# A helical minibinder against a Piscirickettsia BON domain protein

A tryptophan projects from a helix of the target, a BON domain protein from Piscirickettsia, and offers its broad ring to a 93-residue minibinder. All structures and outcomes here are computed predictions, and no binding has been measured.

Target sequence: MLQKKSTKLTLLASSLILSSMTLQGCIPAVIAVSAAASGAYVAHNRNSPSGVWNDVNLAYDARQQMIKKMPQLEQGRAYNYINFTAYNGALLITGQVANQAYKDQITRITLAVKPRVVYNQLTLSAPQSTSQAIQDSWITTKVKTRMVGKVDPTRVKVVTQNGIVYLLGIITPFEAAAATQVARTTDGVRKVVKVFDYIKQQKLSPEEAKQQL

Starting binder: DKEFSDKERLIVIYQMADVLDIILPLAQKGRISDEDYQYIKRLFMRASKNKNATKVFFIVPVLSKIVDALNSGKISLEEFMEFVDEFEGLLDQ

In silico complex, binder last:
Amino acid sequence: MLQKKSTKLTLLASSLILSSMTLQGCIPAVIAVSAAASGAYVAHNRNSPSGVWNDVNLAYDARQQMIKKMPQLEQGRAYNYINFTAYNGALLITGQVANQAYKDQITRITLAVKPRVVYNQLTLSAPQSTSQAIQDSWITTKVKTRMVGKVDPTRVKVVTQNGIVYLLGIITPFEAAAATQVARTTDGVRKVVKVFDYIKQQKLSPEEAKQQL
Amino acid sequence: DKEFSDKERLIVIYQMADVLDIILPLAQKGRISDEDYQYIKRLFMRASKNKNATKVFFIVPVLSKIVDALNSGKISLEEFMEFVDEFEGLLDQ
């Protein structure tokens, strides 16, 4: 007897493939650029699977600390929208929160998960809509796609929140300027926030310098 | 089937991390439970160790689009978790 589980995924995959045939080049192109460029830059910026999983865990653990220490934020989702992202041990906090005291407390409680650094970019405003969150996801995809051939997208983490693009990475000033220009010129972007850790360009190996081009 | 190269494995893990970044705010919004998030993360960690690189490379982009469908309200959480379960079944083959 064939598994209905496999048939259902196959039917969904076929439907999604058909509905996205006009967009299929974007996903393969992003993967191919990341593969070609990330092989060398991953060896220099985040060298192992464990490093990537540590970032995933850091963001999750920060969220759990918020729930544990500030349960009122979970209950008050109508007034707060808080997102955690991590790149190479840097913790980025984005979204909207009701007041400054909550913003400051979130920074303090996230130190317990031992981030390398915390960038608290919460704004004091009403939470963004669901439709804006969907648009933010598309903005992120467009920025990553437009980085192809201009910047190694694996050296830059792209986060979009309420039309604001946050760029994280361990990056040279030259790479940062290129990434910022891509983000600023992408449709739907209202503001770009640079959250980079800069490295010296003159210390790049020949292989690293070649890959910047 | 072909095995993952170190480079291919790391690229898949970057893509999985990007998907988990999209899912995490849904847990914040109460649309995905903590148990479901951790289940999906563990599934991705296990998938990243799977020797069948072709299967994993194909499935991850599909899951990303399914997450977008969940986020937009086009599918329910129950429908989303059924797709996650089907993905797990494919890894076990």
């Amino acid at each position: 007897m064939l598994q209905k589980k496999s048939t259902k995924l196959t039917l969904l995959a076929s439907s999604l493939i058909l509905s996205s045939m006009t967009l299929q080049g974007c996903i393969p192109a992003v993967i191919a650029v990341s593969a070609a460029a990330s092989g060398a830059y991953v060896a220099h910026n985040r060298n192992s699977p464990s490093g990537v999983w540590n970032d995933v865990n850091l963001a999750y653990d920060a969220r759990q600390q918020m729930i544990k220490k500030m349960p009122q934020l979970e209950q008050g989702r109508a007034y707060n929208y808080i997102n955690f992202t991590a790149y190479n041990g840097a913790l980025l906090i984005t979204g909207q929160v009701a007041n400054q005291a909550y913003k400051d407390q979130i920074t303090r409680i996230t130190l317990a998960v031992k981030p390398r650094v915390v960038y608290n970019q919460l704004t004091l405003s009403a939470p963004q809509s669901t439709s804006q969150a969907i648009q933010d996801s598309w903005i992120t995809t467009k920025v990553k796609t437009r980085m192809v051939g201009k910047v190694d997208p694996t050296r830059v983490k792209v986060v979009t929140q309420n039309g604001i693009v946050y760029l994280l990475g361990i990056i040279t000033p030259f790479e940062a300027a290129a990434a910022t220009q891509v983000a600023r010129t992408t449709d739907g972007v209202r503001k770009v926030v640079k959250v980079f850790d800069y490295i010296k360009q003159q210390k790049l190996s020949p292989e690293e310098a070649k890959q910047q081009l | 089937d072909k095995e993952f190269s170190d480079k291919e494995r790391l690229i898949v893990i970057y893509q999985m991390a990007d998907v988990l970044d999209i899912i995490l705010p849904l847990a914040q919004k109460g649309r995905i439970s903590d148990e479901d998030y951790q289940y999906i993360k563990r599934l991705f960690m296990r998938a990243s160790k799977n020797k069948n690189a072709t299967k994993v490379f194909f499935i991850v982009p599909v899951l990303s689009k399914i997450v977008d469908a969940l986020n937009s309200g086009k599918i329910s959480l129950e429908e989303f978790m059924e797709f996650v379960d089907e993905f797990e079944g494919l890894l076990d083959q």

Binder helices 1 and 2 lie against that tryptophan, Trp53, and the target's nearby Val56, Tyr60 and Arg63. Helices 3 and 4 meet the target's N-terminal region. Each candidate applies substitutions to the running best binder.

## Along the target's tryptophan-bearing helix and beyond

Candidate 1, with Asp21 to Glu, Asp34 to Gln, Met45 to Tyr and Glu86 to Ser, is predicted to be a far weaker binder than the start. Salt bridges from positions 21 and 34 to target Lys157 and Arg63 give way to hydrogen bonds elsewhere, Ser86 loses contact, and the binder shifts. The lost charge pairs may matter, though neither is tested alone.

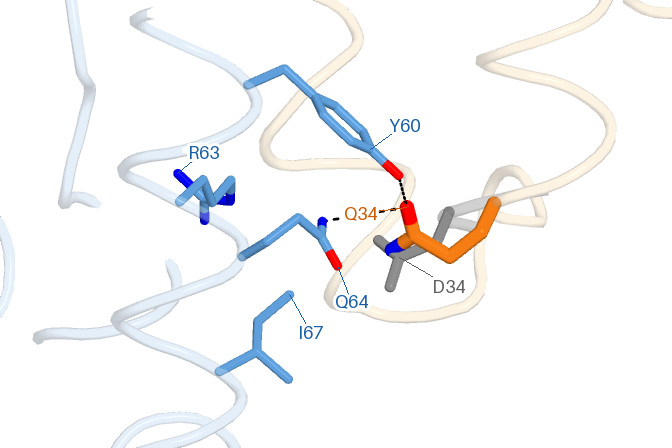
Asp34 to Gln, with the old side chain gray, the new one orange, and target Tyr60, Arg63 and Gln64 blue. The close-ups each come from a single predicted structure, whose polar contacts are dashed; the discussion ignores those that don't recur across predictions.

Candidate 2 combines Ile11 to Asn, Tyr14 to Glu, Lys41 to Trp and Asp68 to Ser, which greatly weakens modelled binding. Previously, Tyr14 rests against target Arg46 and Val52, and Lys41 hydrogen-bonds to target Asn57. The variant cannot be placed reliably, so its contacts are unknown.

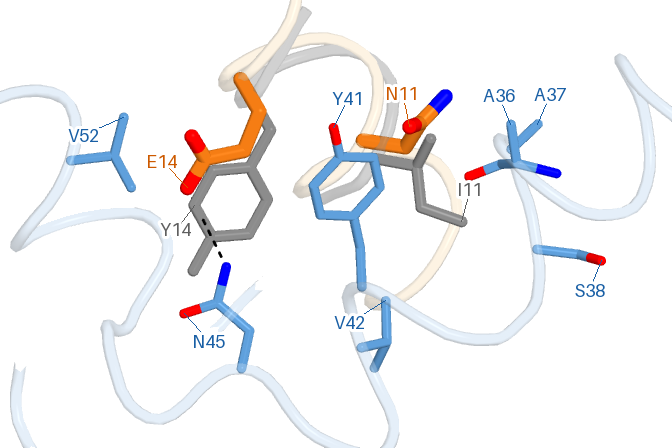
Tyr14 to Glu and Ile11 to Asn, with target Tyr41, Val42, Asn45 and Val52.

Think of candidate 3, Asn71 to Ala, as neutral for predicted binding. Both side chains only graze target Ile134, so there is probably little to lose. The start remains the running best.

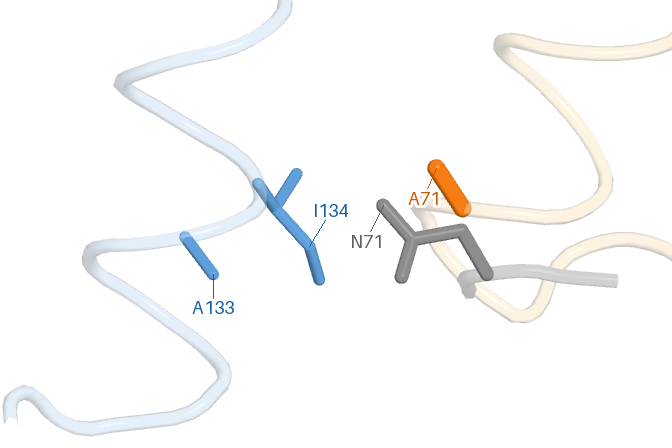
Asn71 to Ala, with target Ala133 and Ile134.

## Helix 1 and the target's loop and strands

With Pro25 to Ser in candidate 4, predicted affinity increases. Proline sits against target Asn83, whereas serine hardly reaches it, so direct contact does not explain the gain. Serine restores a backbone NH and may let helix 1 settle more comfortably. This becomes the running best.

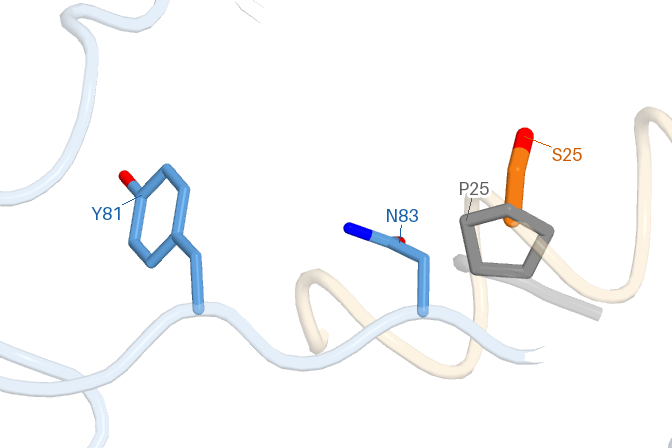
Pro25 to Ser, with target Tyr81 and Asn83.

Candidate 5, carrying Ala17 to Asn, Gly30 to Ser, Gln38 to Asn and Ile66 to Ala, is computed to be a weaker binder than the running best. Asn17 and Ser30 add hydrogen bonds to target Lys157 and Arg77, but position 66 lets go of target Leu16. The new polar contacts may not repay the lost packing and the cost of shedding water.

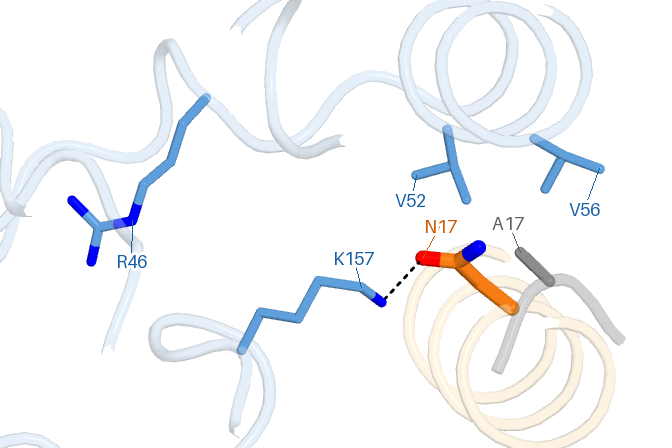
Ala17 to Asn, with target Val52, Val56 and Lys157.

In candidate 6, Ile11 to Asp, Gln15 to Asn, Ser48 to Tyr and Glu86 to Asn weaken predicted binding. Asp11 finds target Tyr41 through Ala43, while position 86 moves from target Lys5, Lys8 and Leu9 to Met21 and Thr22. The repositioned binder loses its Asp18 salt bridge to target Lys157, one possible cost.

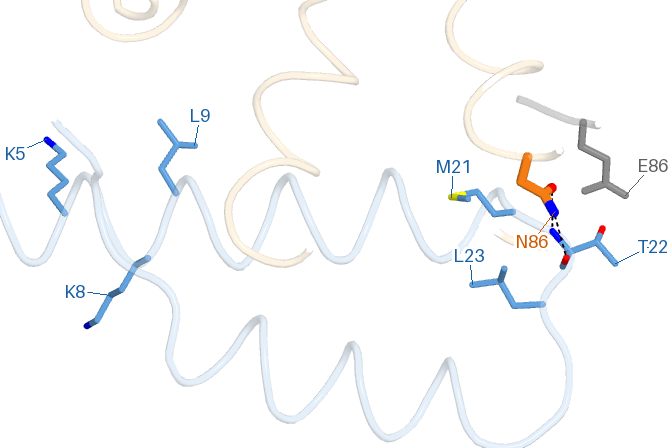
Glu86 to Asn, with target Lys8, Leu9, Met21 and Thr22.

Candidate 7, with Asp18 to Asn, Leu20 to Met, Gln28 to Phe and Phe87 to Leu, reads as neutral for modelled binding. Phe28 nestles among target Met66, Leu73, Tyr81 and Ile82, while Asn18 holds target Lys157 by a hydrogen bond in place of a salt bridge. Gains and losses may cancel, and the set is not kept.

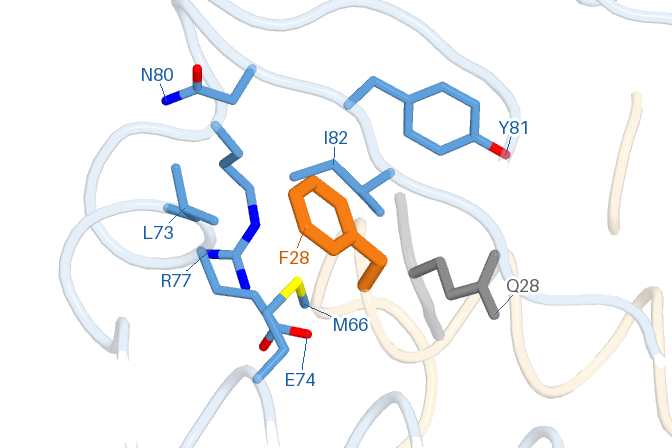
Gln28 to Phe, with target Met66, Leu73, Tyr81 and Ile82.

Following Gly30 to Lys in candidate 8, expected affinity decreases. This loop position, previously just brushing target Arg77, gains a salt bridge to target Glu74. However, binder Asp18 loses its bridge to target Lys157, and binder Ile66 leaves target Leu16. Glycine may permit a turn that suits the wider interface.

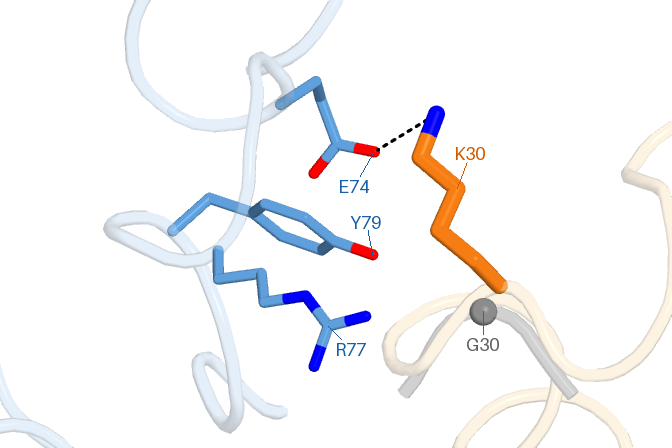
Gly30 to Lys, with target Glu74, Arg77 and Tyr79.

## The target's aromatic side chains

Candidate 9, with Lys29 to Gln, Gln38 to Arg, Lys41 to Arg and Pro61 to Lys, is predicted to be a stronger binder. Gln29 lies against target Tyr81 and hydrogen-bonds to it, where lysine makes only glancing contacts. Arg38 adds a hydrogen bond to target Tyr60, and Arg41 reaches that ring while retaining target Val56 and Asn57. Tyrosine suits such partners because it offers both a flat face and a hydroxyl. Position 61 has no lasting contact either way. No substitution can be credited alone, and all four enter the running best.

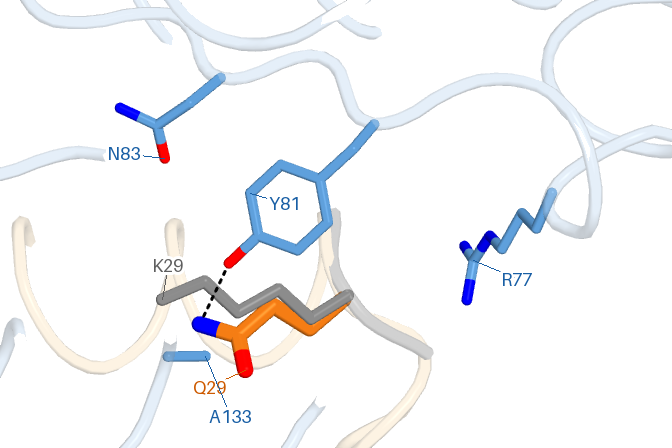
Lys29 to Gln, with target Arg77, Tyr81 and Asn83.

Met45 to Tyr, candidate 10, leaves computed binding about as it is and is not adopted. Either side chain covers target Trp53, suggesting that a broad nonpolar surface suffices. This also hints that candidate 1 suffers from its other substitutions.

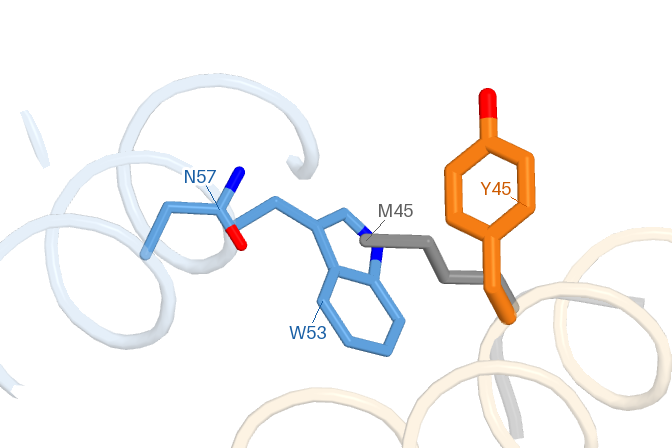
Met45 to Tyr, with target Trp53 and Asn57.

Think of candidate 11, Lys7 to Arg, Ile13 to Thr, Phe58 to Glu and Glu82 to Ala, as neutral for predicted binding. Thr13 keeps isoleucine's contacts with target Pro49, Val52 and Trp53. Arg7 adds a hydrogen bond to target Gln211, and position 82 releases target Lys5. The running best stands.

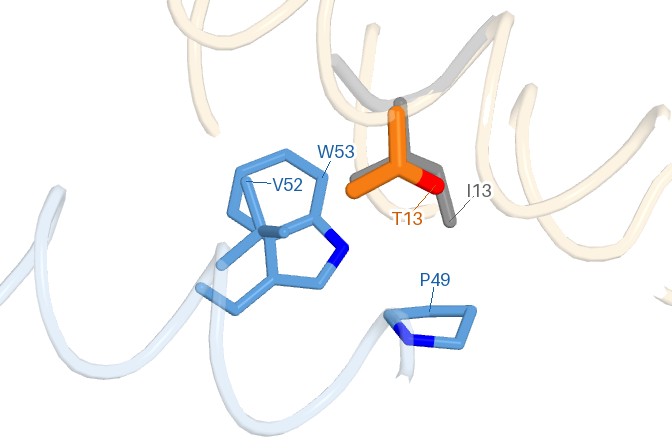
Ile13 to Thr, with target Pro49, Val52 and Trp53.

After Leu24 to Ala, Gln29 to Glu, Phe44 to Trp and Glu86 to Asn in candidate 12, modelled affinity falls sharply. Glu29 still engages target Tyr81, and positions 44 and 86 remain marginal. Alanine, however, gives up leucine's packing against target Ala59 and Tyr60. That loss is the likeliest cause, although it is not isolated.

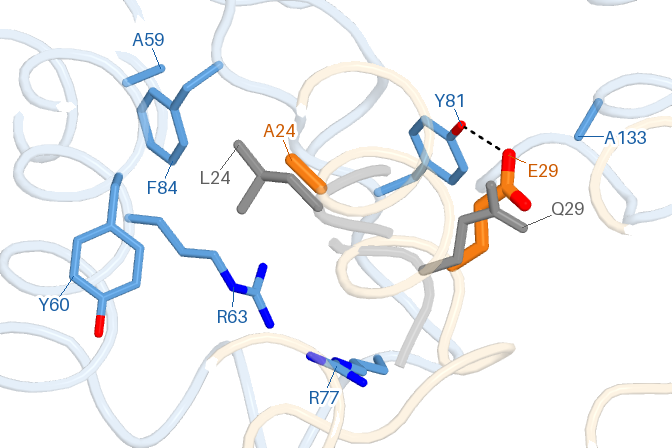
Gln29 to Glu and Leu24 to Ala, with target Ala59, Tyr60 and Tyr81.

## Around target Pro49 and the interface rim

Candidate 13, with Leu10 to Glu, Arg31 to Leu, Asp34 to Tyr and Phe83 to Arg, is a weaker binder in the prediction. Leu10 spans target Asn47, Ser48 and Pro49, but glutamate keeps only the proline. Tyr34 trades a salt bridge with target Arg63 for packing and hydrogen bonds, and position 83 leaves target Leu9 and Leu12. Putting charges at two hydrophobic contacts plausibly contributes.

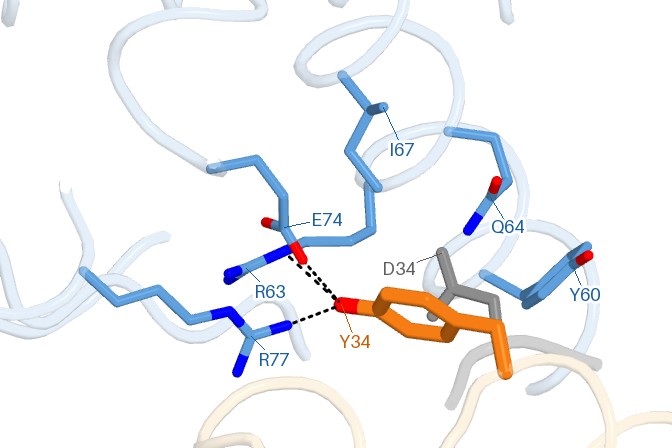
Asp34 to Tyr, with target Tyr60, Arg63, Ile67 and Arg77.

Leu10 to Val alone, candidate 14, weakens predicted binding. Valine keeps target Pro49 but exchanges target Asn47 and Ser48 for Val42. The binder shifts, its Ile13 leaves target Val52, and its Tyr14 loses the hydrogen bond to the target's Arg46 backbone. Both losses also occur in candidate 13, suggesting that leucine's nonpolar reach helps seat helix 1.

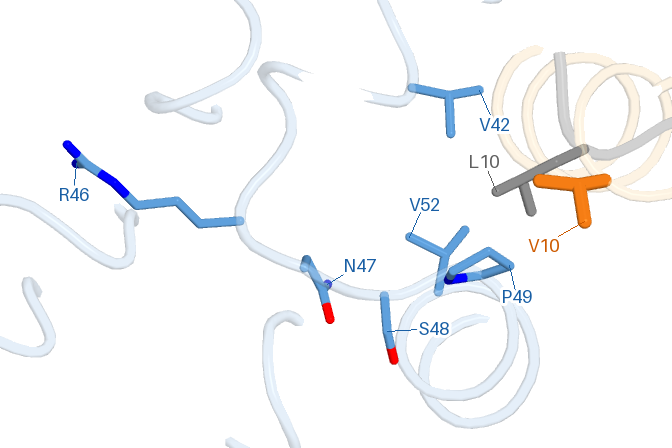
Leu10 to Val, with target Val42, Asn47, Ser48 and Pro49.

Candidate 15, Ile13 to Thr alone, counts as neutral for computed binding and is not kept. Although the binder moves, threonine still meets target Pro49, Val52 and Trp53, perhaps because it preserves isoleucine's branched shape.

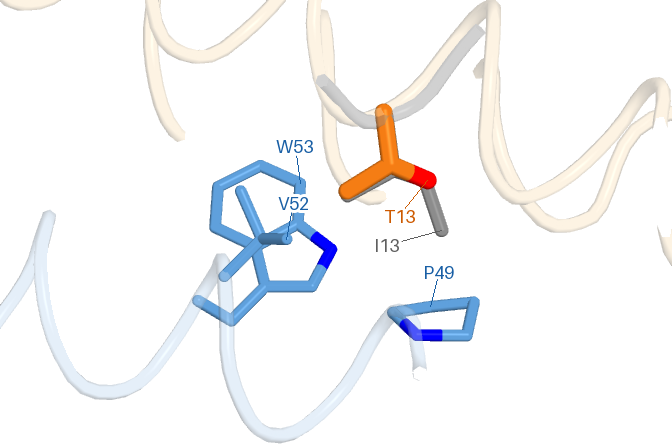
Ile13 to Thr, beside target Pro49, Val52 and Trp53.

With Met16 to Thr, Val62 to Leu, Asp68 to Tyr and Glu82 to Asn in candidate 16, expected affinity drops steeply. Thr16 stays on target Trp53, Leu62 and Tyr68 newly reach target Leu16 and Val33, and position 82 loses target Lys5. Meanwhile, binder Leu10 slips off target Asn47 and Ser48, and binder Ile13 off target Val52. The new contacts may come at the expense of helix 1's seating.

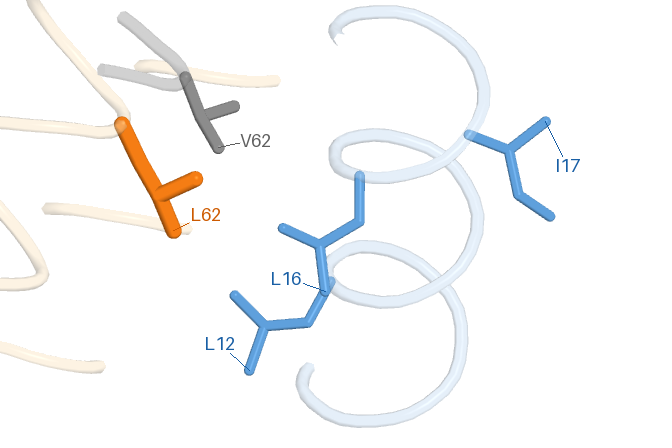
Val62 to Leu, with target Leu12, Leu16 and Ile17.

Candidate 17, the Lys7 to Arg variant, is predicted to bind about as well as the running best. Contact with target Gln211 gives way to a salt bridge with target Asp152, while binder Ser72 leaves target Trp138. A charge pair at the rim may be worth little in competition with water, and the substitution is not retained.

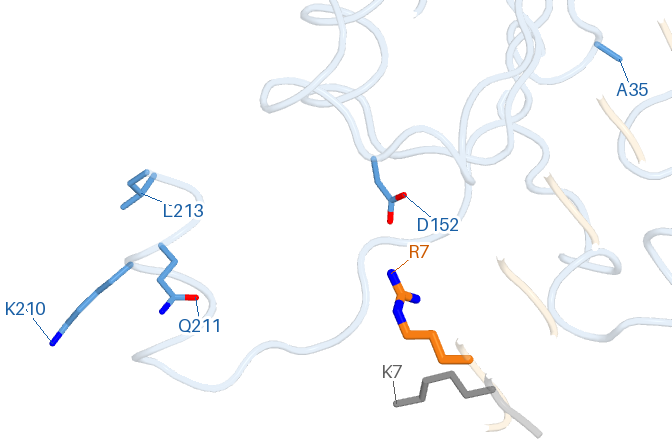
Lys7 to Arg, with target Asp152 and Gln211.

## The whole interface

The overall best is candidate 9, carrying Pro25 to Ser, Lys29 to Gln, Gln38 to Arg, Lys41 to Arg and Pro61 to Lys. Its interface is confidently modelled, and its predicted binding is far better than the start's.

Final binder: DKEFSDKERLIVIYQMADVLDIILSLAQQGRISDEDYRYIRRLFMRASKNKNATKVFFIVKVLSKIVDALNSGKISLEEFMEFVDEFEGLLDQ

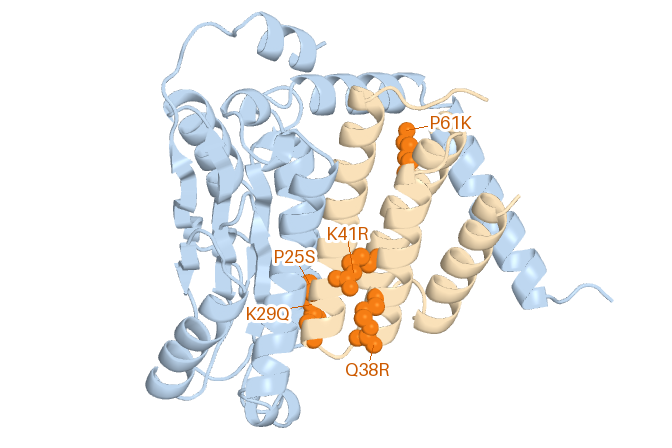
The final complex, with the target pale blue, the binder pale orange and the side chains that differ from the start as orange spheres.

The predictions favor a helix 1 seated by Leu10 near target Pro49 and, on evidence from combined substitutions, by Tyr14 at target Arg46 and Leu24 at target Ala59 and Tyr60. Target Trp53 accepts Ile or Thr at binder position 13 and Met or Tyr at 45. The favored design keeps aspartates at 18 and 21 facing target Lys157, and at 34 facing target Arg63.

The predictions also prefer serine over proline at binder position 25, and the set that places Gln29, Arg38 and Arg41 against the target's tyrosines alongside Lys61. They argue against shortening Leu10 or replacing Gly30 and, less directly, against trimming Leu24 or charging the binder's hydrophobic contacts. Added contacts tend not to pay when helix 1 loses its existing ones.